# Designing a nanobody against RecX

The target is regulatory protein RecX from Lachnospiraceae.

Target sequence: MIVTKIEAATNAKYKVYIDGEYAFILYKKELSRYHIAAGQELEEGVWQKIRTEVIGKRAKLRALHLLNDMGRTEAQLRQKLERDGYTTDVVEEAVSYVKSFGYINDENYARIYIDNRKNRKSRKEIFANLLQKGIDREVVERVFEECYEGEDARKAIAQILKKKHYDPETADRKETQKILGYLSRKGFGYEDIFSVSEMLDIYDKTV

Starting nanobody, numbered sequentially along the chain: QVQLVESGGGLVQPGRSLRLSCAASGYDGGILLYAWYRQAPGKQRELVASIISSVRANYADSVKGRFTISRDNGKNTVYLQMNSLKPEDTAVYYCNVFPDEYWGQGTQVTVSS

Predicted structure:
């Protein structure tokens, strides 16, 4: 195989192309250590050593470092490694490695995420956010069946009303219609909104 | 020149406890990940517990609530406290550090009445 191009990515990092295709990023000292230069033949044994001992190890270390700071979804980890310039096969290897230790688990991430927000946000909003984080729809649906109940939606509505300083005894029709519209736009279902408004005597003021 | 030396194994009765240690030498920097594996006769080596530098631990389902992994960064040493031992825990126990091409000799744990 032939090193066809070396392109500076930063002052310290170089994109290496082999047989016309992007292969990996190396540091300047690594180029010297392995004699990597444009037009040079690269022996299979040297390529395997770089791929495994340098690139593969670096991606695994980066993955563990990223997970040491905070929990992440599998999609979030993949995106960060891809952004760092690792190829698909290297990313898959690193993700599989950290998953083997249980530090990536999208079901557990979703469970914690829902539990922390179920008394403040609607099912619809939480669901959309988890999908945006790259968790499979089927996983999110399953976890919601375990963790989010009708009472949670009503508690979230009650907390929003309190935070907005909505007072059913002093609010006029316009204020009440505004807050009900707000709750609907935040993804709360009509039955839950209506249930809380009946408890707070809101319904009588909006009719 | 990384060396991993496991110790603390032995023969114990069911329900008793053991504490395993693994000293890692030949590292110049900090170790990000320690892991304990075990291998029973005729079986594949399996992950038992792991711990990263934030002290976030993970456990195999079979040992949750009974085993505790901990580390001493100053000594480059990882520990496995094994409580309520069962005959099924009988195996050679190995430590491992990230990323590792190298395995020590392990330490034998035998749980027998």
């Amino acid at each position: 195989m032939i090193v066809t191009k070396i392109e500076a990515a930063t002052n310290a990092k170089y994109k290496v192309y082999i047989d016309g295709e992007y292969a990996f990023i190396l540091y300047k000292k690594e180029l010297s250590r392995y004699h990597i230069a444009a037009g040079q033949e690269l022996e299979e044994g040297v390529w395997q050593k770089i791929r495994t001992e340098v690139i593969g190890k670096r991606a695994k270390l980066r993955a563990l470092h990223l997970l040491n700071d905070m929990g992440r979804t599998e999609a979030q980890l993949r995106q960060k490694l891809e952004r760092d310039g690792y190829t698909t096969d290297v990313v898959e290897e690193a993700v599989s490695y950290v998953k083997s230790f249980g530090y990536i688990n999208d079901e557990n991430y979703a469970r914690i995420y829902i539990d922390n927000r179920k008394n403040r946000k609607s099912r619809k909003e939480i669901f959309a956010n988890l999908l945006q984080k790259g968790i499979d729809r089927e996983v999110v649906e399953r976890v919601f069946e375990e963790c989010y109940e009708g009472e949670d939606a009503r508690k979230a509505i009650a907390q929003i009303l309190k935070k907005k300083h909505y007072d059913p005894e002093t609010a006029d029709r316009k204020e009440t219609q505004k807050i009900l519209g707000y709750l609907s736009r935040k993804g709360f279902g009509y039955e839950d909104i209506f249930s809380v408004s009946e408890m707070l005597d809101i319904y009588d003021k909006t009719v | 020149q990384v060396q991993l030396v496991e110790s603390g194994g032995g023969l114990v009765q069911p329900g008793r406890s053991l504490r395993l240690s693994c000293a890692a030498s030949g590292y110049d920097g900090g170790i990000l990940l320690y892991a304990w594996y075990r291998q029973a006769p005729g079986k594949q080596r399996e992950l038992v517990a792991s711990i990263i530098s934030s002290v976030r631990a993970n456990y195999a389902d079979s040992v949750k609530g009974r085993f505790t992994i901990s580390r001493d960064n100053g000594k480059n040493t990882v520990y496995l406290q094994m409580n309520s031992l069962k005959p099924e825990d009988t195996a050679v126990y190995y430590c491992n550090v990230f990323p590792d091409e190298y395995w020590g000799q392990g330490t034998q744990v035998t749980v027998s009445s």

All structures and binding changes here are predicted by computer, not measured.

## Step 1

Weaker or stronger: the binder with Leu33 to Phe and Asn58 to Tyr?

Much weaker, by prediction. In CDR1, Phe33 keeps leucine's contacts with target Leu64 and Phe101 and adds Tyr103. In CDR2, Tyr58 loses asparagine's hydrogen bond to the target's Phe101 backbone. Binder Arg56 also loses its backbone bond to Tyr103, so the rings may crowd this patch. The starting design remains the best so far.

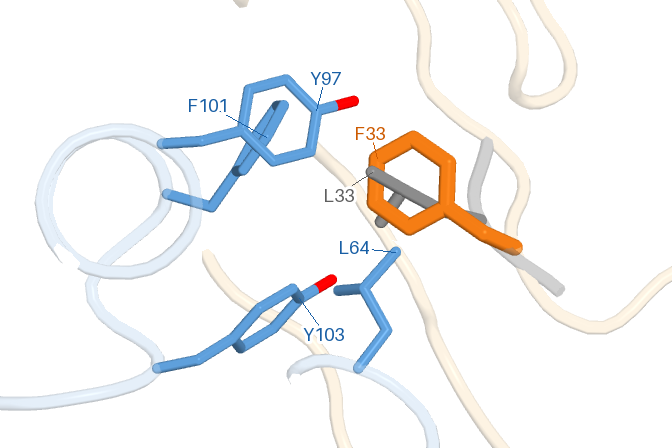
Leu33 to Phe near target Leu64, Phe101 and Tyr103, with old side chains gray, new ones orange and target residues blue. Here and below, any dashes link polar atoms that lie close in one sampled model; the discussion ignores those that don't recur across predictions.

## Step 2

Are Leu32 to Lys and Ser50 to Arg worth making?

Probably not; binding is predicted to fall sharply, and the binder cannot be placed reliably. Leu32 in CDR1 lay against target Leu64, His65 and Asn68, while Ser50 in CDR2 hydrogen-bonded to Tyr103. Long, charged side chains plausibly fit poorly among these largely nonpolar neighbors. Both mutations are dropped.

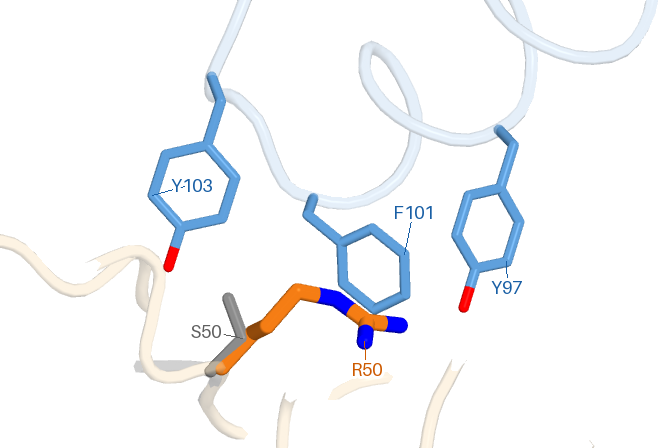
Ser50 to Arg, laid onto the earlier pose near target Tyr97, Phe101 and Tyr103.

## Step 3

Would Ser54 to Pro, Arg56 to Met, Pro99 to His and Glu101 to Trp tighten or loosen the grip?

Neither, likely. In CDR2, binder position 54 stays clear of the target, and Met56 touches Asn68 and Tyr103 but lacks arginine's hydrogen bonds to Leu67 and Tyr103. In CDR3, His99 leaves target Lys57 for Phe101 and Tyr103, while Trp101 newly reaches Lys57, Lys60 and Leu61. Gains and losses may cancel, and the starting design stays.

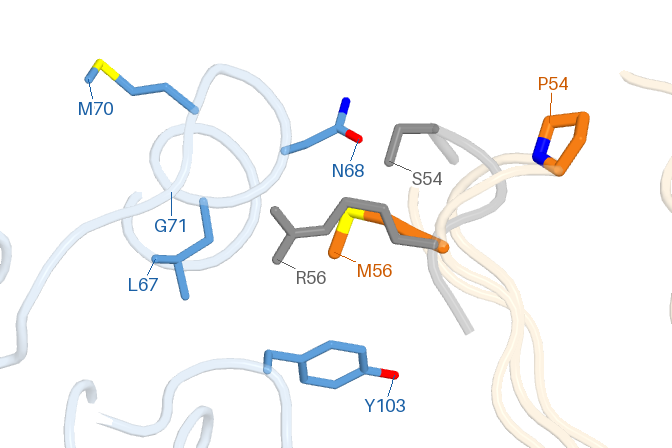
Arg56 to Met and Ser54 to Pro near target Leu67, Asn68 and Tyr103.

## Step 4

True or false: Gly30 to Ile with Ile52 to Leu makes a weaker binder.

False, it is predicted to become stronger. Position 30 in CDR1 has no lasting target contact either way. Leu52 in CDR2 keeps target Asn68 and Tyr103 but releases Leu64, and binder Ser54 gains a hydrogen bond to the Asn68 backbone. Moving the side-chain branch may let CDR2 settle better, though either mutation could be responsible. Both enter the best design so far.

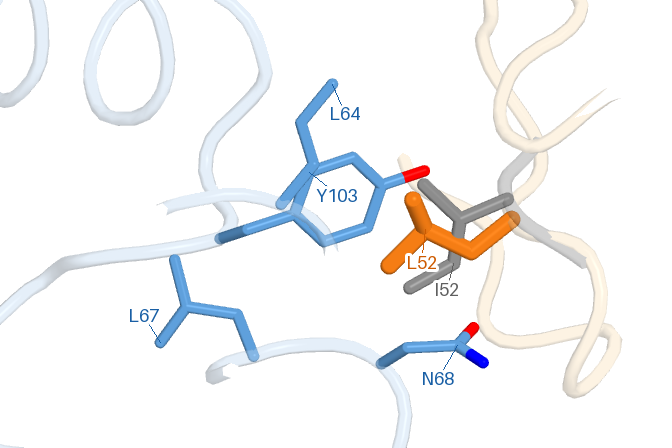
Ile52 to Leu near target Leu64, Asn68 and Tyr103.

## Step 5

Do Ser50 to Leu and Ser54 to Gln do anything to binding?

Yes, they are predicted to weaken it greatly, leaving no dependable pose. The binder's serines hydrogen-bonded to target Tyr103 and Asn68, respectively. Leucine has no hydroxyl and glutamine is much longer, so close polar fits may be spoiled. Neither is kept.

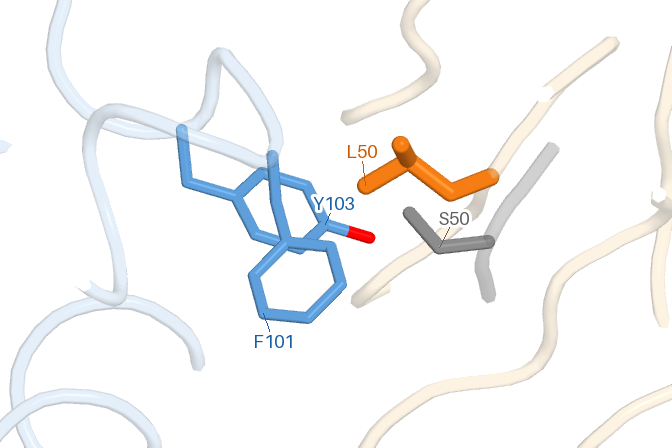
Ser50 to Leu beside target Phe101 and Tyr103.

## Step 6

Weaker or stronger: the binder with Leu32 to Phe, Leu33 to Phe, Arg56 to Lys and Phe98 to Leu?

Far weaker, in the model. Phe32 trades target Asn68 for Leu61, and Phe33 adds Tyr103. Lys56 keeps the charge but loses arginine's hydrogen bond to the Leu67 backbone. In CDR3, Phe98 spanned target Lys57, Lys60, Leu61, Leu64 and Tyr97, whereas Leu98 reaches only Leu61. These losses probably outweigh the additions, and the set is discarded.

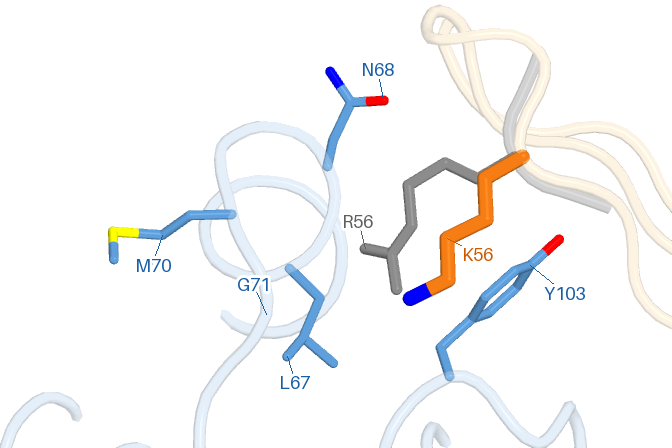
Arg56 to Lys near target Leu67, Asn68 and Tyr103.

## Step 7

Is it worth making Leu32 to Tyr, Leu52 to Tyr, Asn58 to Gly and Pro99 to Arg?

Probably not; a steep fall in binding is predicted, with no trustworthy placement. Both binder leucines touched target Asn68, where tyrosines may be too bulky. Glycine removes the amide that Asn58 offered the Phe101 backbone, and arginine brings positive charge where Pro99 met target Lys57. None carries forward.

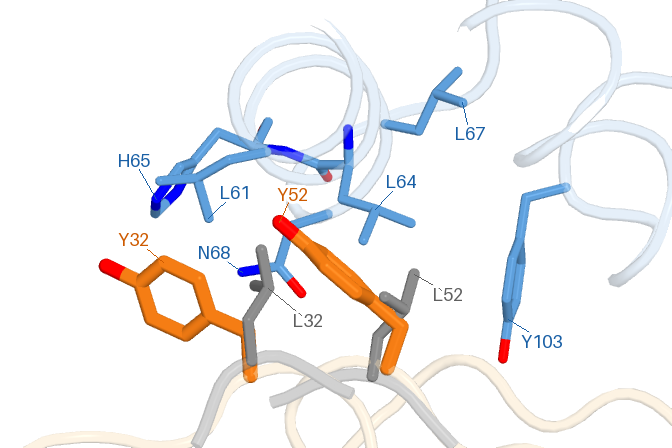
Leu32 to Tyr and Leu52 to Tyr, laid onto the earlier pose near target Leu64, His65, Asn68 and Tyr103.

## Step 8

Would Leu32 to Ile and Phe98 to His tighten or loosen the grip?

Tighten it, the model predicts. Ile32 keeps target Leu64, His65 and Asn68 and adds Leu61. His98 gives up phenylalanine's broad contact with the Lys57 to Leu64 stretch, instead hydrogen-bonding to Tyr97 and resting against it and Phe101. A compact polar ring may suit this spot while isoleucine covers the nonpolar helix face. The pair joins the best design so far.

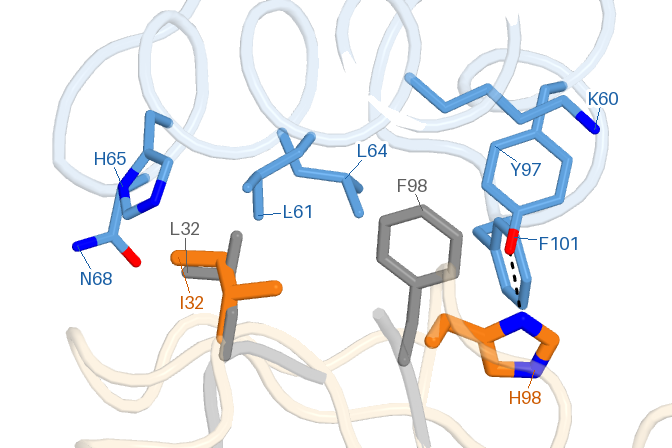
Phe98 to His and Leu32 to Ile near target Leu61, Leu64, Tyr97 and Phe101.

## Step 9

True or false: Leu33 to Asn, Leu52 to Tyr, Ser54 to Thr and Arg56 to Gln make a weaker binder.

True, predicted binding becomes far weaker, and the pose changes. Asn33 leaves target Leu64, Phe101 and Tyr103 to hydrogen-bond with Asp69. Tyr52 only grazes Asn68, while Thr54 and Gln56 lose their predecessors' hydrogen bonds and hold no stable contact. The new polar bonds apparently cannot replace the nonpolar patch and CDR2 network. All are dropped.

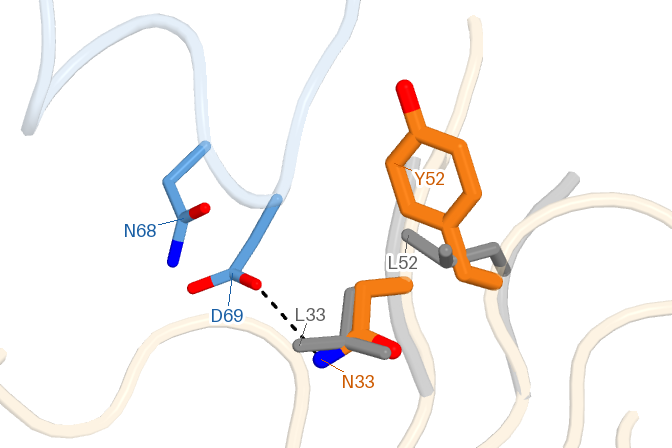
Leu33 to Asn and Leu52 to Tyr near target Asn68 and Asp69, with the old binder laid onto the new pose.

## Step 10

Do Ser54 to Asn and Pro99 to Leu affect binding at all?

Yes, they weaken it in the prediction. Asn54 keeps only part of serine's hydrogen bonding to target Asn68. Leu99 retains proline's contacts with Lys57 and Lys60 but loses Leu61. Binder Arg56 and His98 lose their bonds to the Met70 backbone and Tyr97, respectively, which a new salt bridge from binder Glu101 to target Lys57 seemingly cannot offset. Neither mutation stays.

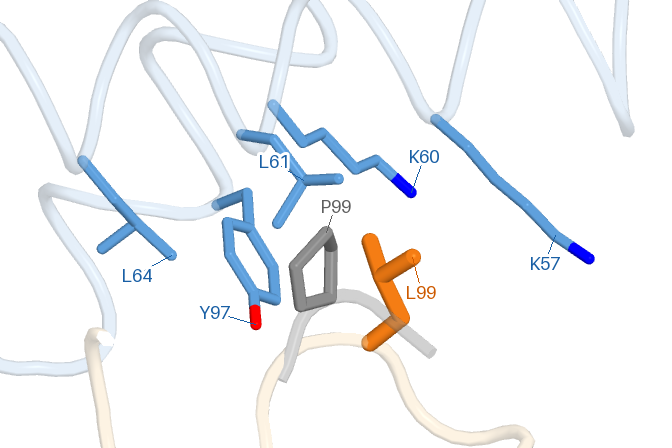
Pro99 to Leu near target Lys57, Lys60, Leu61 and Tyr97.

## Step 11

Weaker or stronger: the binder with Ile32 to Glu, Ala35 to Trp, Ala57 to Phe and Pro99 to Glu?

Much weaker, as modelled, and in a different pose. Glu32 abandons the target helix, whose leucines probably disfavor a charge. The binder's alanines only brushed Phe101 and Tyr103; now Trp35 lies along target Leu67 to Gly71 and Phe57 makes no lasting contact. Glu99 forms a salt bridge with target Arg117, away from the original site. The set is discarded.

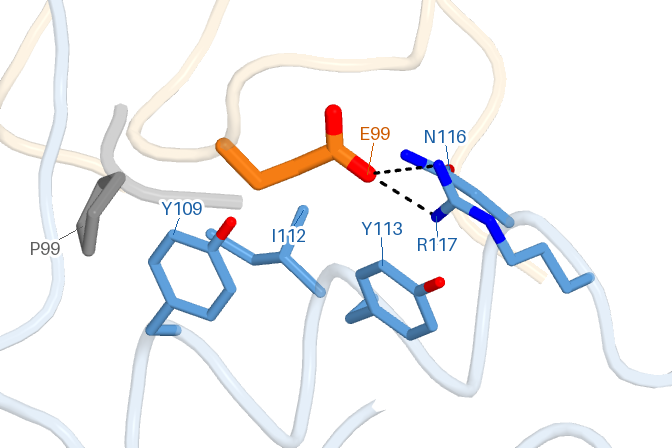
Pro99 to Glu near target Tyr109 and Arg117, with the old binder laid onto the new pose.

## Step 12

Would Ser50 to Asp and Arg56 to Thr be worthwhile?

Probably not; binding is expected to fall. Asp50 preserves the hydrogen bonds to target Tyr103, though it puts a charge beside aromatic rings. Thr56 also holds Tyr103 but appears too short to reach the Leu67 and Met70 backbones as arginine did. Binder Ser54 loses part of its hold on Asn68 too. The best design so far is unchanged.

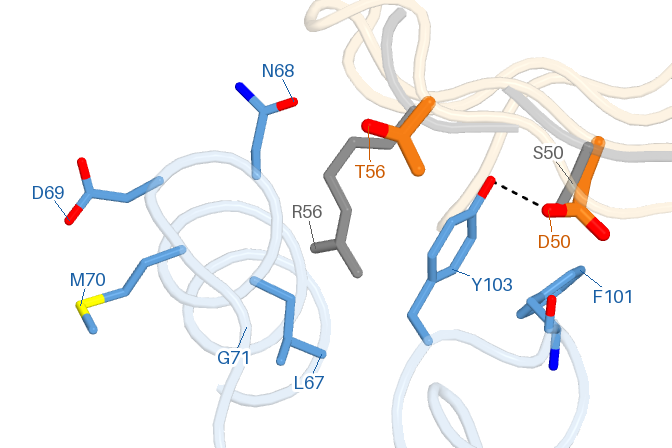
Arg56 to Thr and Ser50 to Asp near target Leu67, Met70, Phe101 and Tyr103.

## Step 13

Would Ile32 to Val and Arg56 to Ala tighten or loosen the grip?

Loosen it greatly, by prediction. Val32 keeps target Leu61 and Leu64 but loses His65 and Asn68. Ala56 retains only its backbone bond to Tyr103, and binder Ser53 and Ser54 lose bonds to Asn68. The shorter side chains likely leave this end of the target helix poorly held, and neither is kept.

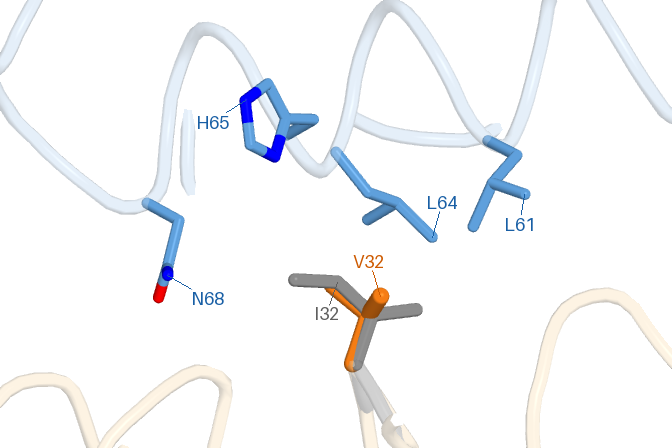
Ile32 to Val near target Leu61, Leu64, His65 and Asn68.

## Step 14

True or false: Ser54 to Asn with Pro99 to Thr makes a weaker binder.

True, it is computed to become weaker. Asn54 again bonds less fully to target Asn68, and Thr99 merely brushes Tyr97, giving up proline's contacts with Lys57, Lys60 and Leu61. Sharing Asn54 with step 10 makes that mutation a suspect, but it is never tested alone. Both are dropped.

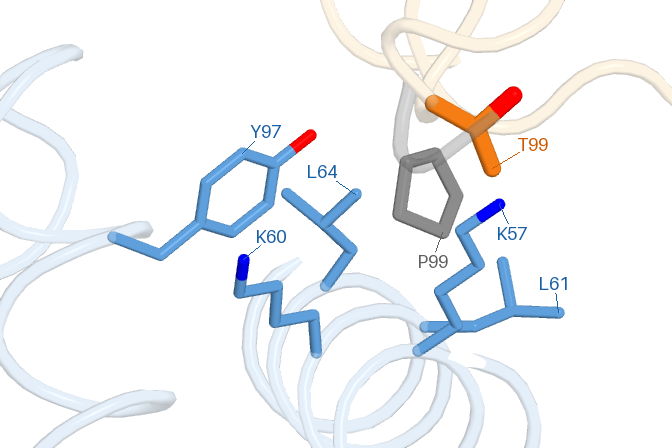
Pro99 to Thr near target Lys57, Lys60, Leu61 and Tyr97.

## Step 15

Do Leu33 to Ile and Leu52 to Tyr do anything to binding?

Yes, predicted binding weakens sharply, and no convincing pose emerges. Leu33 nestled among target Leu64, Phe101 and Tyr103, and Leu52 against Asn68 and Tyr103. Tyr52 also appears in steps 7 and 9, suggesting too little room for its ring, although isoleucine's different branching could contribute. Both leucines stay.

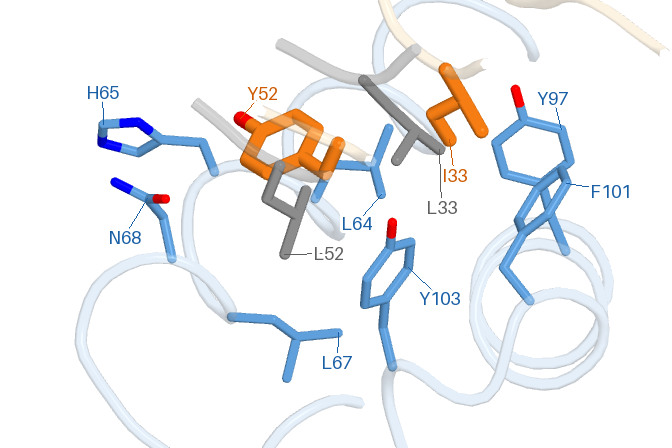
Leu52 to Tyr and Leu33 to Ile near target Leu64, Asn68, Phe101 and Tyr103.

## Step 16

Weaker or stronger: the binder with Leu52 to His and His98 to Tyr?

Far weaker, the model says. His52 hydrogen-bonds to target Tyr103 and the Leu64 backbone but loses Asn68, as do binder Ile32 and Ser53. Tyr98 covers Lys60, Leu61, Leu64 and Tyr97 without histidine's hydrogen bond. The looser hold on Asn68 may outweigh these new contacts. Neither mutation carries forward.

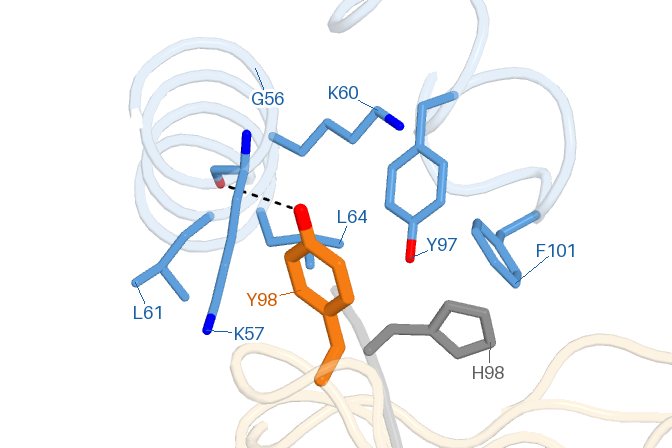
His98 to Tyr near target Lys60, Leu61, Leu64 and Tyr97.

## Step 17

Are Asp28 to Thr, Gly29 to Ser, Tyr34 to Met and Pro99 to Gly worth making?

Probably, yes. A gain in binding is predicted. The CDR1 positions have no lasting target contact before or after. Gly99 gives up proline's contacts with target Lys57, Lys60 and Leu61, only skimming Tyr97 and Phe101. Binder His98 now touches Leu61 and bonds to Tyr97 through its backbone. That shift also occurs in step 14, so the contacts do not explain the gain; loop shape may matter. All four join the best design so far.

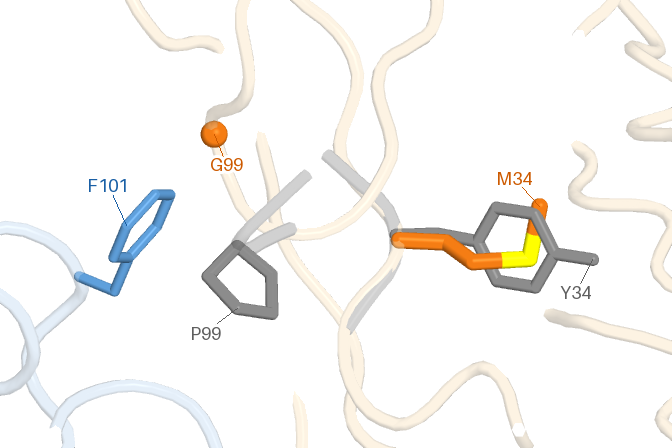
Pro99 to Gly and Tyr34 to Met with target Phe101, the old binder laid onto the new pose.

## Step 18

Would Ser50 to His and Ser54 to Tyr tighten or loosen the grip?

Loosen it considerably, in the prediction. His50 hydrogen-bonds to target Tyr103 and the Phe101 backbone, but the backbone bonds from binder positions 50 and 51 to Tyr103 disappear. Tyr54 loses serine's whole hold on Asn68. The rings probably push CDR2 out of position, and both are dropped.

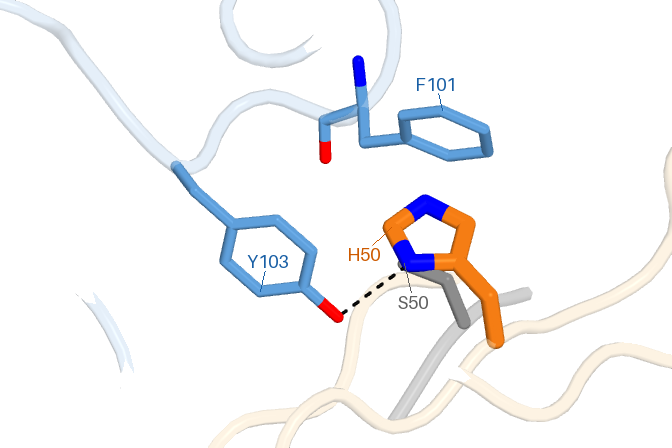
Ser50 to His beside target Phe101 and Tyr103.

## What RecX wants from a binder

The best design overall combines steps 4, 8 and 17. It has a confidently modelled interface and is predicted to bind far better than the start.

Final sequence: QVQLVESGGGLVQPGRSLRLSCAASGYTSIIILMAWYRQAPGKQRELVASILSSVRANYADSVKGRFTISRDNGKNTVYLQMNSLKPEDTAVYYCNVHGDEYWGQGTQVTVSS

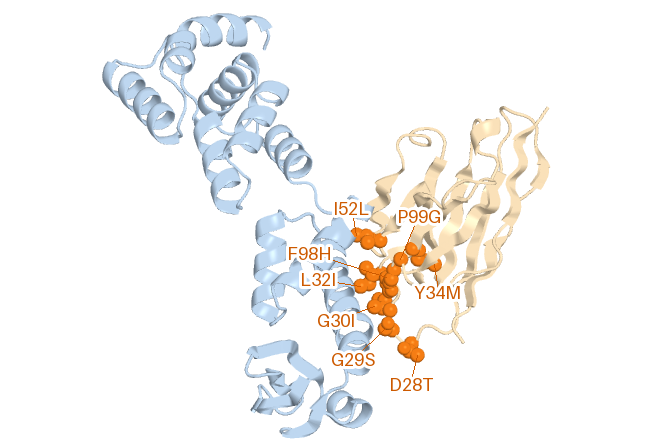
The final complex, with the target pale blue, the binder pale orange and side chains that differ from the start as orange spheres.

Every step changes several residues, so preferences at individual positions are inferences. The predictions favor medium-sized aliphatic side chains on the target's nonpolar surface: binder Ile32 against Leu64 and His65, Leu33 among Leu64, Phe101 and Tyr103, framework Leu47 on Phe101, and Leu52 between Asn68 and Tyr103.

They also favor a close hydrogen-bond network from CDR2. The binder's small Ser50 and the Ile51 backbone hold target Tyr103, Ser53 and Ser54 hold Asn68, and Asn58 bonds to the Phe101 backbone. Long Arg56 reaches the Leu67 and Met70 backbones, although an early design with methionine there breaks even. In CDR3, the favored design has His98 beside target Leu61 and Tyr97, followed by a flexible Gly99.

The predictions disfavor designs with rings at binder positions 32, 33 or 52, a charge at 32, larger residues at 50, or short ones at 56. Once Ser54 engages target Asn68, they favor leaving it alone. New contacts appear to be of little value when they cost the hold on Asn68 and Tyr103.